The target is the bacterial cell division protein ZipA, or a domain of it: MIETATLHVFCGKMGAGKSTFARSLAASSGAVLLSEDDLLRDLYPGGVTDLASYVTLSGRIKQALAGHICALLRHGTSVVLDFPGNTVRQRAWFRELVDSSGAKHQLHYLNVPDATCRQQLAQRRATNGGDPLQDEATFNALLAHFTSPSPEEQFSVVLHERN

The starting design is an 83-residue minibinder: QEFTKEDGKKMLKILEKMYKAKKKGDDKKIEELFKELYDLFDEQFSAEELALNRQFVIKNGDKMSEEELMKYMEKLVELILKN

Predicted structure:
């Protein structure tokens, strides 16, 4: 059994381009891409309407896929996991996958300036119909906050500086 | 670090203040309370999750009594505690 598989996980401020980066990485590396947004859309169209429904449906997806992700990694297949990783709790699930599989991992930290994040989110809103409930002051407050990975979490962090 | 019942109580107090600030149209107070919420729970909830919760309060706050909204938020806390 070849045990060279890598689990790729991500963190970065809202608007940092995590999903675009994840898709590019999966394509270039030949890894299996798993996207929470795609799974929610495909399995539960219109199902996420608030935080409670998100927590419920995201939890179901994680519960269903955790064993499969570990099996892919144990069989030597790398996985790009485009799931939220911006909090210690969200990254704890990544830790569980790494520990259970014994695989190598990389936590890709997308360090993008706030101005670039704002521009990318504004473009996304214009293209996809926007988020009509977000005002600019609230949006700026959200962009100012992000929980960066700490050494205690013991991830192999790969820092990506972007403009 | 797991989200606790005491954390849930702190979250509910901040959300109650945000609801009252929304009723008064006090946008600066809402922003201050949102930062307080994020700072208290930044290791437990992402900015995206806090935004979803804020959107729900804003969208539905005028349609629900304060008691109904707080009961919804208590159920949300229980759901989070299980996950």
């Amino acid at each position: 059994m070849i045990e060279t598989a890598t689990l790729h996980v991500f963190c970065g401020k809202m608007g940092a381009g995590k999903s675009t980066f994840a898709r590019s990485l999966a394509a270039s590396s030949g890894a299996v891409l798993l996207s929470e947004d795609d799974l929610l859309r495909d399995l539960y169209p219109g199902g996420v309407t608030d935080l409670a429904s998100y927590v419920t449906l995201s939890g179901r997806i994680k519960q269903a896929l955790a064993g499969h992700i570990c099996a892919l990694l144990r069989h030597g297949t790398s996985v790009v996991l485009d799931f939220p990783g911006n909090t210690v709790r969200q990254r704890a699930w990544f830790r569980e996958l790494v520990d259970s599989s014994g695989a190598k991992h990389q936590l890709h930290y997308l360090n993008v300036p706030d101005a670039t994040c704002r521009q990318q989110l504004a473009q996304r809103r214009a293209t996809n119909g926007g988020d009509p409930l977000q005002d600019e002051a609230t949006f700026n407050a959200l962009l100012a906050h992000f929980t960066s990975p700490s050494p205690e979490e013991q991830f192999s962090v790969v820092l990506h500086e972007r403009n | 670090q797991e989200f606790t019942k005491e954390d849930g109580k702190k979250m509910l107090k901040i959300l109650e203040k945000m609801y009252k600030a929304k009723k008064k149209g006090d946008d600066k107070k809402i922003e201050e309370l949102f930062k307080e919420l994020y700072d208290l729970f930044d290791e437990q909830f992402s900015a995206e999750e806090l935004a979803l919760n804020r959107q729900f309060v804003i969208k539905n706050g005028d349609k629900m009594s304060e008691e109904e909204l707080m009961k919804y938020m208590e159920k949300l806390v229980e759901l989070i505690l299980k996950n």

The site includes a hydrophobic patch formed by target Leu51, Ala52 and Tyr54, which binder helices 3 and 4 cover. Helix 3 also reaches target Met14, Asp135, Thr138 and Leu142, while helix 2 meets target His145. Every verdict on binding is a prediction from a modelled interface, with structures and outcomes computed rather than measured.

Each step alters the parent sequence, meaning the best design so far, and is compared with it. Residues belong to the binder unless marked as the target's.

## Step 1: Phe45Met

Q: Phe45, in the loop before helix 3, grazes target Thr87. What does methionine do here?

A: It gives a predicted loss, and the complex cannot be modelled with confidence. A flexible chain may support the loop less well than the ring does.

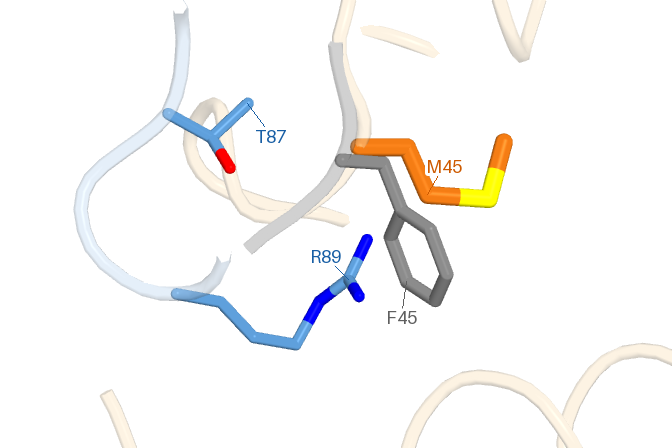
Phe45Met beside target Thr87 and Arg89, with the old side chain gray, the new one orange and target residues blue. Here and below, any dashes link polar atoms that lie close in one sampled model; the text counts only contacts that most of the models share.

## Step 2: Phe3Leu

Q: Phe3, in the N-terminal loop, lightly touches target Arg89. How does leucine compare?

A: The variant is a poorer predicted binder, with no reliable placement on the target. So faint a contact hardly explains this; the ring may instead help the binder's own packing.

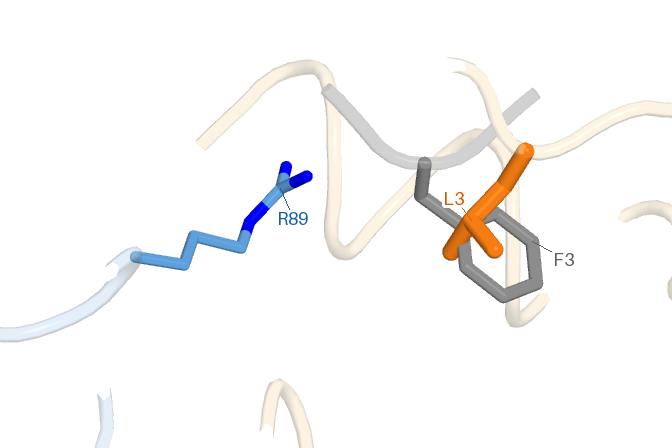
Phe3Leu near target Arg89, overlaid on the parent's pose.

## Step 3: Phe45Gln

Q: What if Phe45, at the edge of target Thr87, becomes a polar glutamine?

A: The design is predicted to bind far worse, and its bound position is uncertain. Glutamine is close to methionine in size, so the larger loss suggests that hydrophobicity matters here.

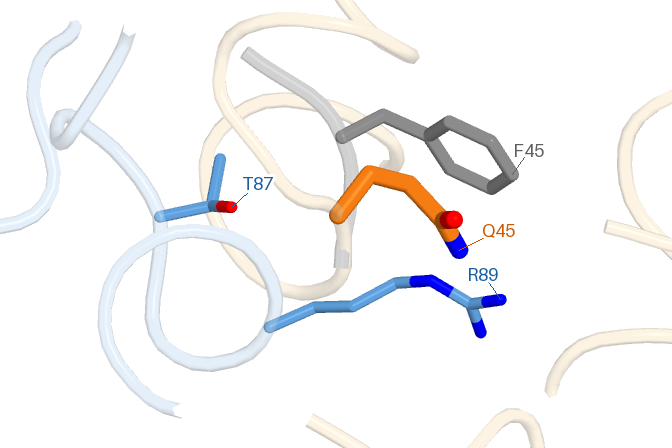
Phe45Gln near target Thr87 and Arg89, overlaid on the parent's pose.

## Step 4: Phe45Asn and Gln55Lys

Q: Phe45 brushes target Thr87, and Gln55 in helix 3 hydrogen-bonds to target Asp131. What follows when they become asparagine and lysine?

A: A large predicted loss follows, without a dependable model of the complex. Another polar residue at 45 could account for it, but the lysine's share is unknown.

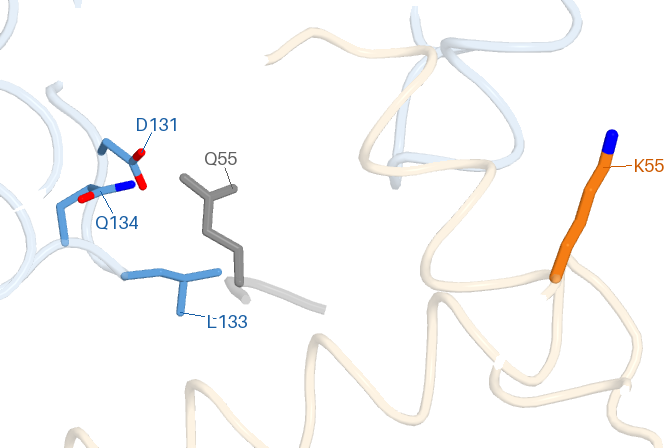
Gln55Lys near target Asp131, Leu133 and Gln134, overlaid on the parent's pose.

## Step 5: Phe45Glu

Q: How does a negative charge fare in place of Phe45, next to target Thr87?

A: It is predicted to be very damaging, and no clear binding mode emerges. Every polar replacement fares worse than methionine, as expected if this side chain is partly buried.

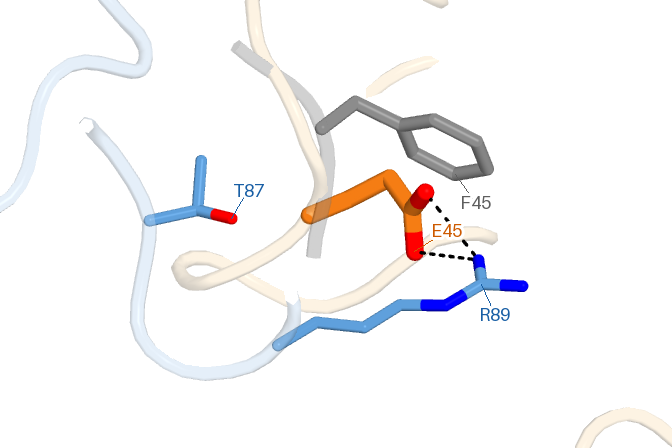
Phe45Glu beside target Thr87 and Arg89.

## Step 6: Ser46Asp

Q: Loop residue Ser46 lies just within reach of target Asn86, Thr87 and Gln90. What is the effect of aspartate?

A: The variant is expected to be a much weaker binder. It cannot be placed reliably, perhaps because a larger, charged group fits poorly so close to the target's surface.

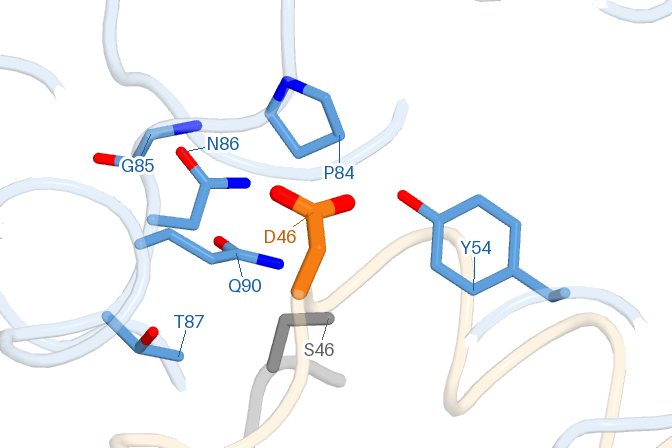
Ser46Asp near target Asn86, Thr87 and Gln90, overlaid on the parent's pose.

## Step 7: Asp42Lys and Leu79Glu

Q: Asp42 in helix 2 skims target Thr87 and Thr147, while Leu79 in helix 4 rests on target Ala52. What do lysine at 42 and glutamate at 79 do?

A: They give a predicted gain, and the variant becomes the parent sequence. Lys42 has no lasting target contact, and Glu79 only grazes target Ala52. Asn53 gains a hydrogen bond to the backbone of target Leu51, and Ile80 settles against that leucine while losing its backbone hydrogen bond to target Arg89. The binder may sit better on the hydrophobic patch, though neither substitution can be credited alone.

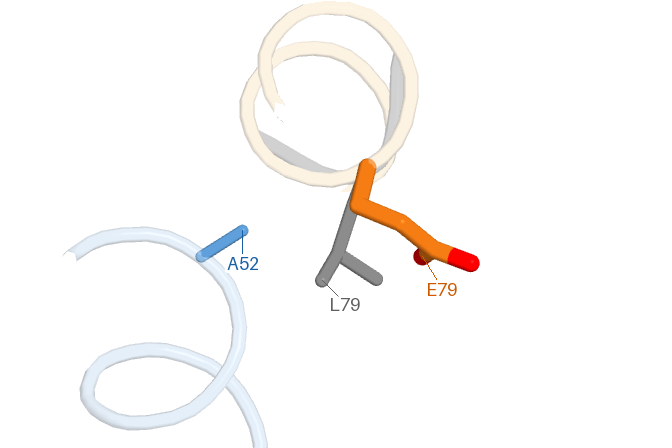
Leu79Glu beside target Ala52, with the old binder overlaid on the new pose.

## Step 8: Ala47Phe and Glu49Val

Q: In helix 3, Ala47 sits against target Leu142 and His145. Glu49 lies along target Leu51 and Tyr54 and hydrogen-bonds to target Gln90. How do phenylalanine at 47 and valine at 49 fare?

A: The pair is predicted to be very damaging and leaves the bound arrangement uncertain. The ring may crowd the target, and valine's side chain cannot hydrogen-bond, so either could be responsible.

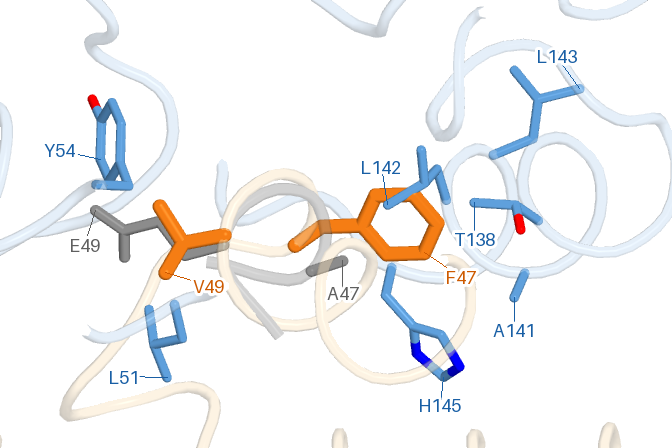
Ala47Phe and Glu49Val near target Leu51, Tyr54, Leu142 and His145, overlaid on the parent's pose.

## Step 9: Gln1Ser

Q: Gln1, at the N-terminus, makes no persistent target contact. What happens with serine?

A: Predicted binding is about the same, so the parent sequence stays. Ser1 is also clear of the target. Leu52 leaves target Val48 and Asn53 loses its hydrogen bond to target Leu51, at no evident cost.

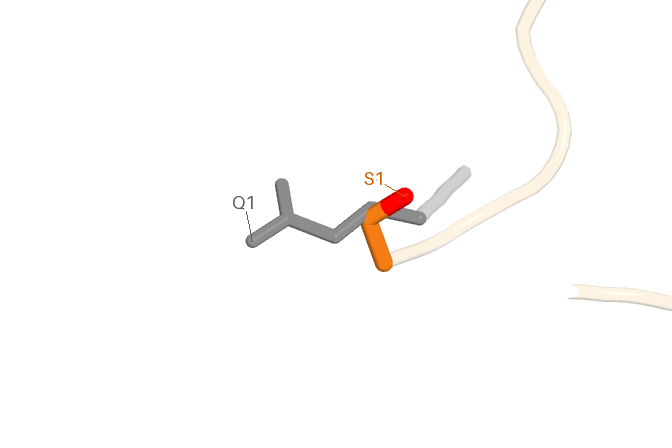
Gln1Ser, with no target residue near enough to draw.

## Step 10: Gly61Ala

Q: Gly61 in helix 3 has no stable contact with the target. What does adding a methyl group do?

A: It is predicted to be advantageous, and Ala61 joins the parent sequence. The contacts are unchanged and offer no explanation. Alanine favors helices more than glycine does, so it may steady the main binding helix.

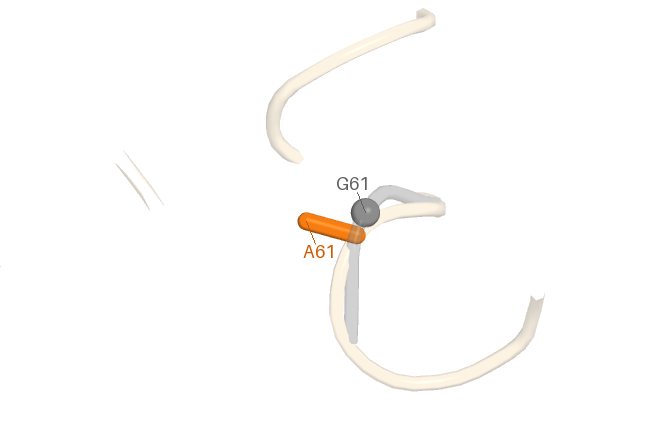
Gly61Ala, with no target residue near enough to draw.

## Step 11: Leu76Ala

Q: Leu76 in helix 4 presses against target Asp50 and Ala52. What comes of shortening it to alanine?

A: The result is a better predicted binder and becomes the parent sequence. Ala76 only brushes those residues, but Tyr72 gains hydrogen bonds to target Thr49 and Asp50. Met11 now meets target Leu51, while Glu49 loses that contact. Removing bulk probably lets neighboring side chains fit more closely.

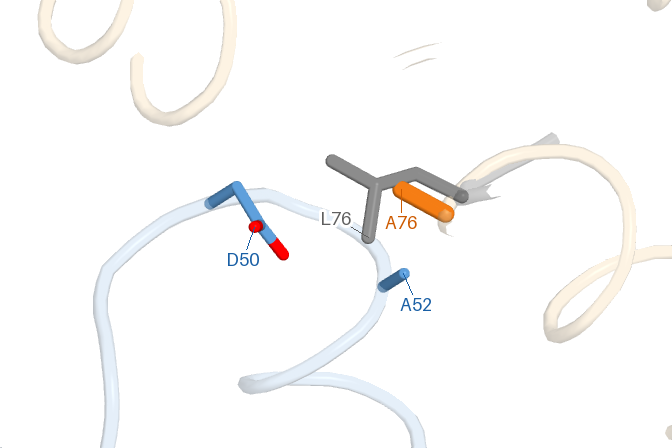
Leu76Ala beside target Asp50 and Ala52.

## Step 12: Ala47His

Q: Ala47 still contacts target Leu142 and His145. How does histidine compare?

A: The variant is predicted to bind worse. His47 keeps only target Leu142, Glu31 and Phe34 come away from target Ala137 and Ala141, and Arg54 loses its hydrogen bond to target Thr138. A ring here may wedge the surfaces apart, which would also fit step 8.

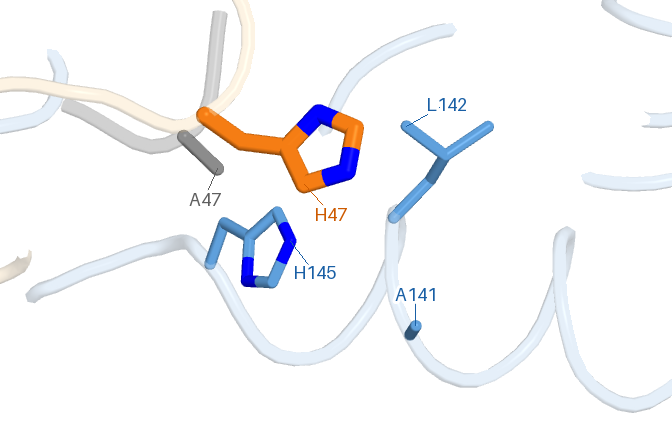
Ala47His beside target Ala141, Leu142 and His145.

## Step 13: Phe34Trp

Q: Phe34 in helix 2 leans on target Ala141. What does the larger tryptophan do?

A: It is predicted to be tolerated, with no clear gain, and is not carried forward. Trp34 keeps the contact, and Glu49 returns to target Leu51. There seems to be room for either ring.

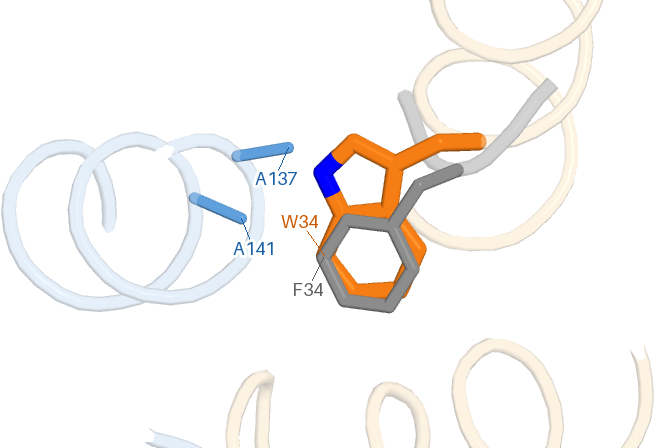
Phe34Trp beside target Ala137 and Ala141.

## Step 14: Ser46Tyr

Q: Ser46 now lightly touches target Thr87, Arg89 and Gln90. What if it becomes tyrosine?

A: The predicted loss is large. Tyr46 contacts target Met14, Asn86 and Thr87 and hydrogen-bonds to that asparagine. However, Glu49 loses its salt bridge to target Arg89, Arg54 its hydrogen bond to target Thr138, and Phe34 its contact with target Ala141. Together with step 6, this suggests that position 46 needs a small residue.

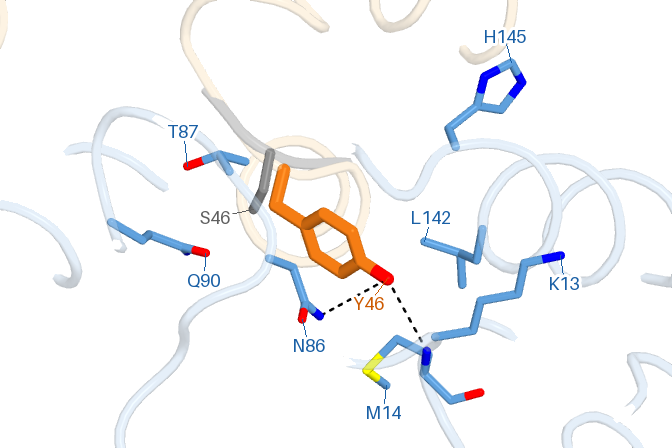
Ser46Tyr among target Met14, Asn86, Thr87 and Gln90.

## Step 15: Asn53Leu and Arg54Phe

Q: In helix 3, Asn53 touches target Leu51 and hydrogen-bonds to its backbone. Arg54 forms a salt bridge with target Asp135 and a hydrogen bond to target Thr138. What do leucine at 53 and phenylalanine at 54 do?

A: They make a much poorer predicted binder. Leu53 and Phe54 lie against target Leu51 and Thr138, respectively, but the polar links vanish, and Met11, Ala47 and Phe56 lose some packing. Hydrophobic contact apparently cannot replace those links, though the two substitutions' effects are not separated.

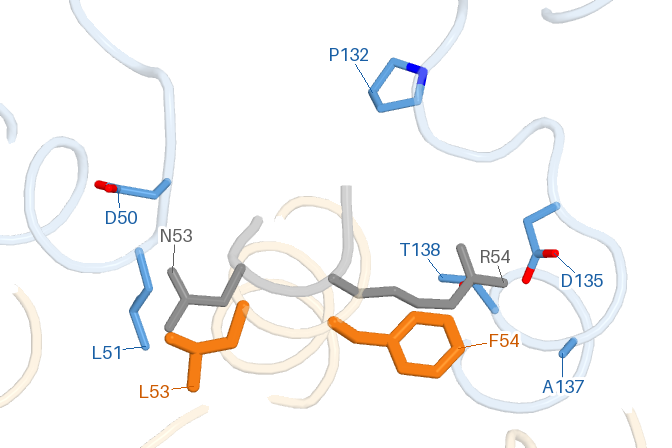
Asn53Leu and Arg54Phe near target Leu51, Asp135 and Thr138.

## Step 16: Leu50Tyr

Q: Leu50 in helix 3 only just reaches target Leu51. How does tyrosine fare?

A: The design is expected to be a far weaker binder. Tyr50 holds no steady target contact. Despite new hydrogen bonds from Tyr38 and Glu79, the packing of Met11, Glu31 and Ala47 against target Leu51, Ala137 and His145, respectively, is lost. Leucine may help set the binder's helices in place.

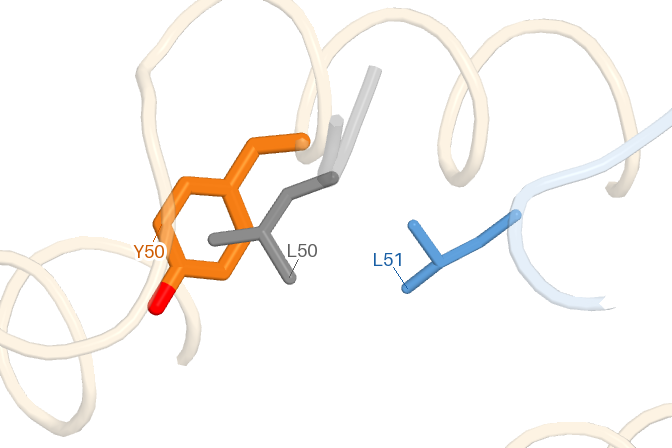
Leu50Tyr beside target Leu51.

## Step 17: Tyr38Val and Phe56Lys

Q: Tyr38 in helix 2 touches and hydrogen-bonds to target His145, and Phe56 in helix 3 covers target Thr49 and Asp50. What follows from valine at 38 and lysine at 56?

A: Predicted binding hardly changes, and the parent sequence stays. Val38 still touches target His145, without the hydrogen bond, and Lys56 lies against target Asp50. Neither ring appears essential, although opposing effects could cancel.

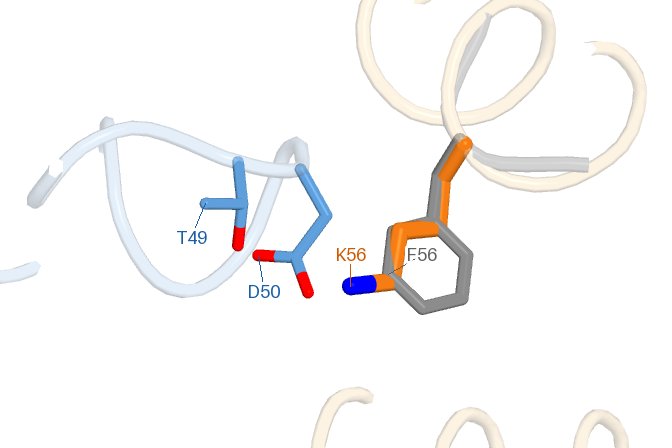
Phe56Lys beside target Thr49 and Asp50.

## Step 18: Leu52Trp and Gln55Trp

Q: In helix 3, Leu52 nestles among target Val48, Asp50, Leu51 and Tyr54, while Gln55 meets target Pro132 and Leu133. What if both become tryptophan?

A: The pair is predicted to be damaging. Trp52 adds target Thr49 and Pro132 but loses target Leu51. Trp55 hydrogen-bonds to the backbone of target Pro132 but leaves target Leu133. Losing contact with these leucines may outweigh the additions, and either substitution could be the cause.

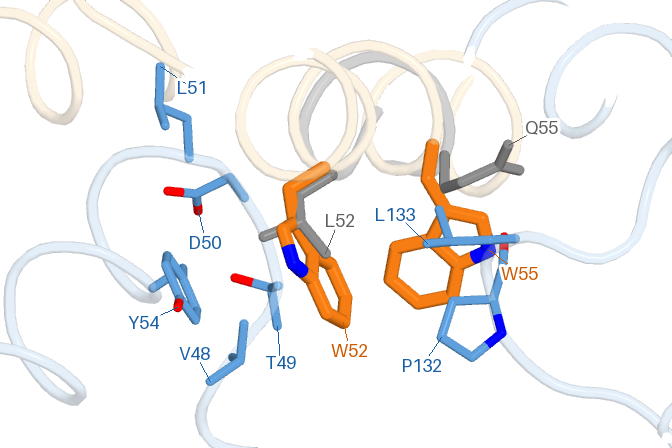
Leu52Trp and Gln55Trp near target Val48, Leu51, Tyr54, Pro132 and Leu133.

## What the predictions favor

The best design comes from step 11 and carries Asp42Lys, Gly61Ala, Leu76Ala and Leu79Glu. It is predicted to bind far better than the start.

Its sequence is: QEFTKEDGKKMLKILEKMYKAKKKGDDKKIEELFKELYDLFKEQFSAEELALNRQFVIKNADKMSEEELMKYMEKAVEEILKN

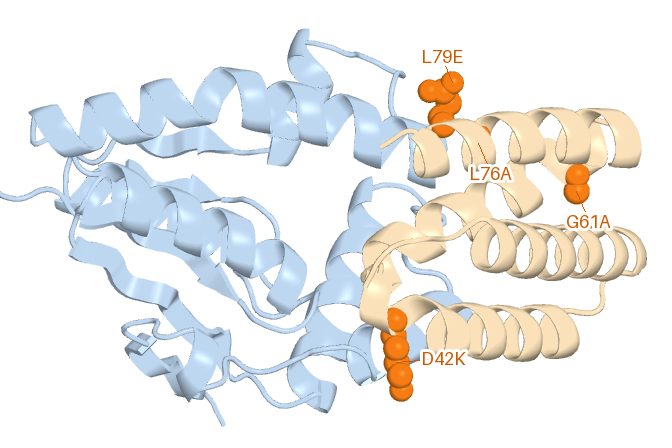
The whole final complex, with the target pale blue, the binder pale orange and side chains that differ from the start as orange spheres.

The predictions favor hydrophobic cover for target Leu51, supplied by Met11, Phe45, Leu52 and Ile80, with matched polar groups around it. Asn53 bonds to that leucine's backbone, Glu49 pairs with target Arg89 and Gln90, Arg54 with target Asp135 and Thr138, and Tyr72 with target Thr49 and Asp50.

They also favor small residues at 46, 47 and 76, helix-forming alanine at 61, phenylalanine at 3, leucine at 50, and Lys42 together with Glu79. Positions 1 and 34, and 38 and 56 as a pair, appear more forgiving. They argue against polar residues at 45, added bulk at 46 or 47, paired tryptophans at 52 and 55, and making both 53 and 54 hydrophobic.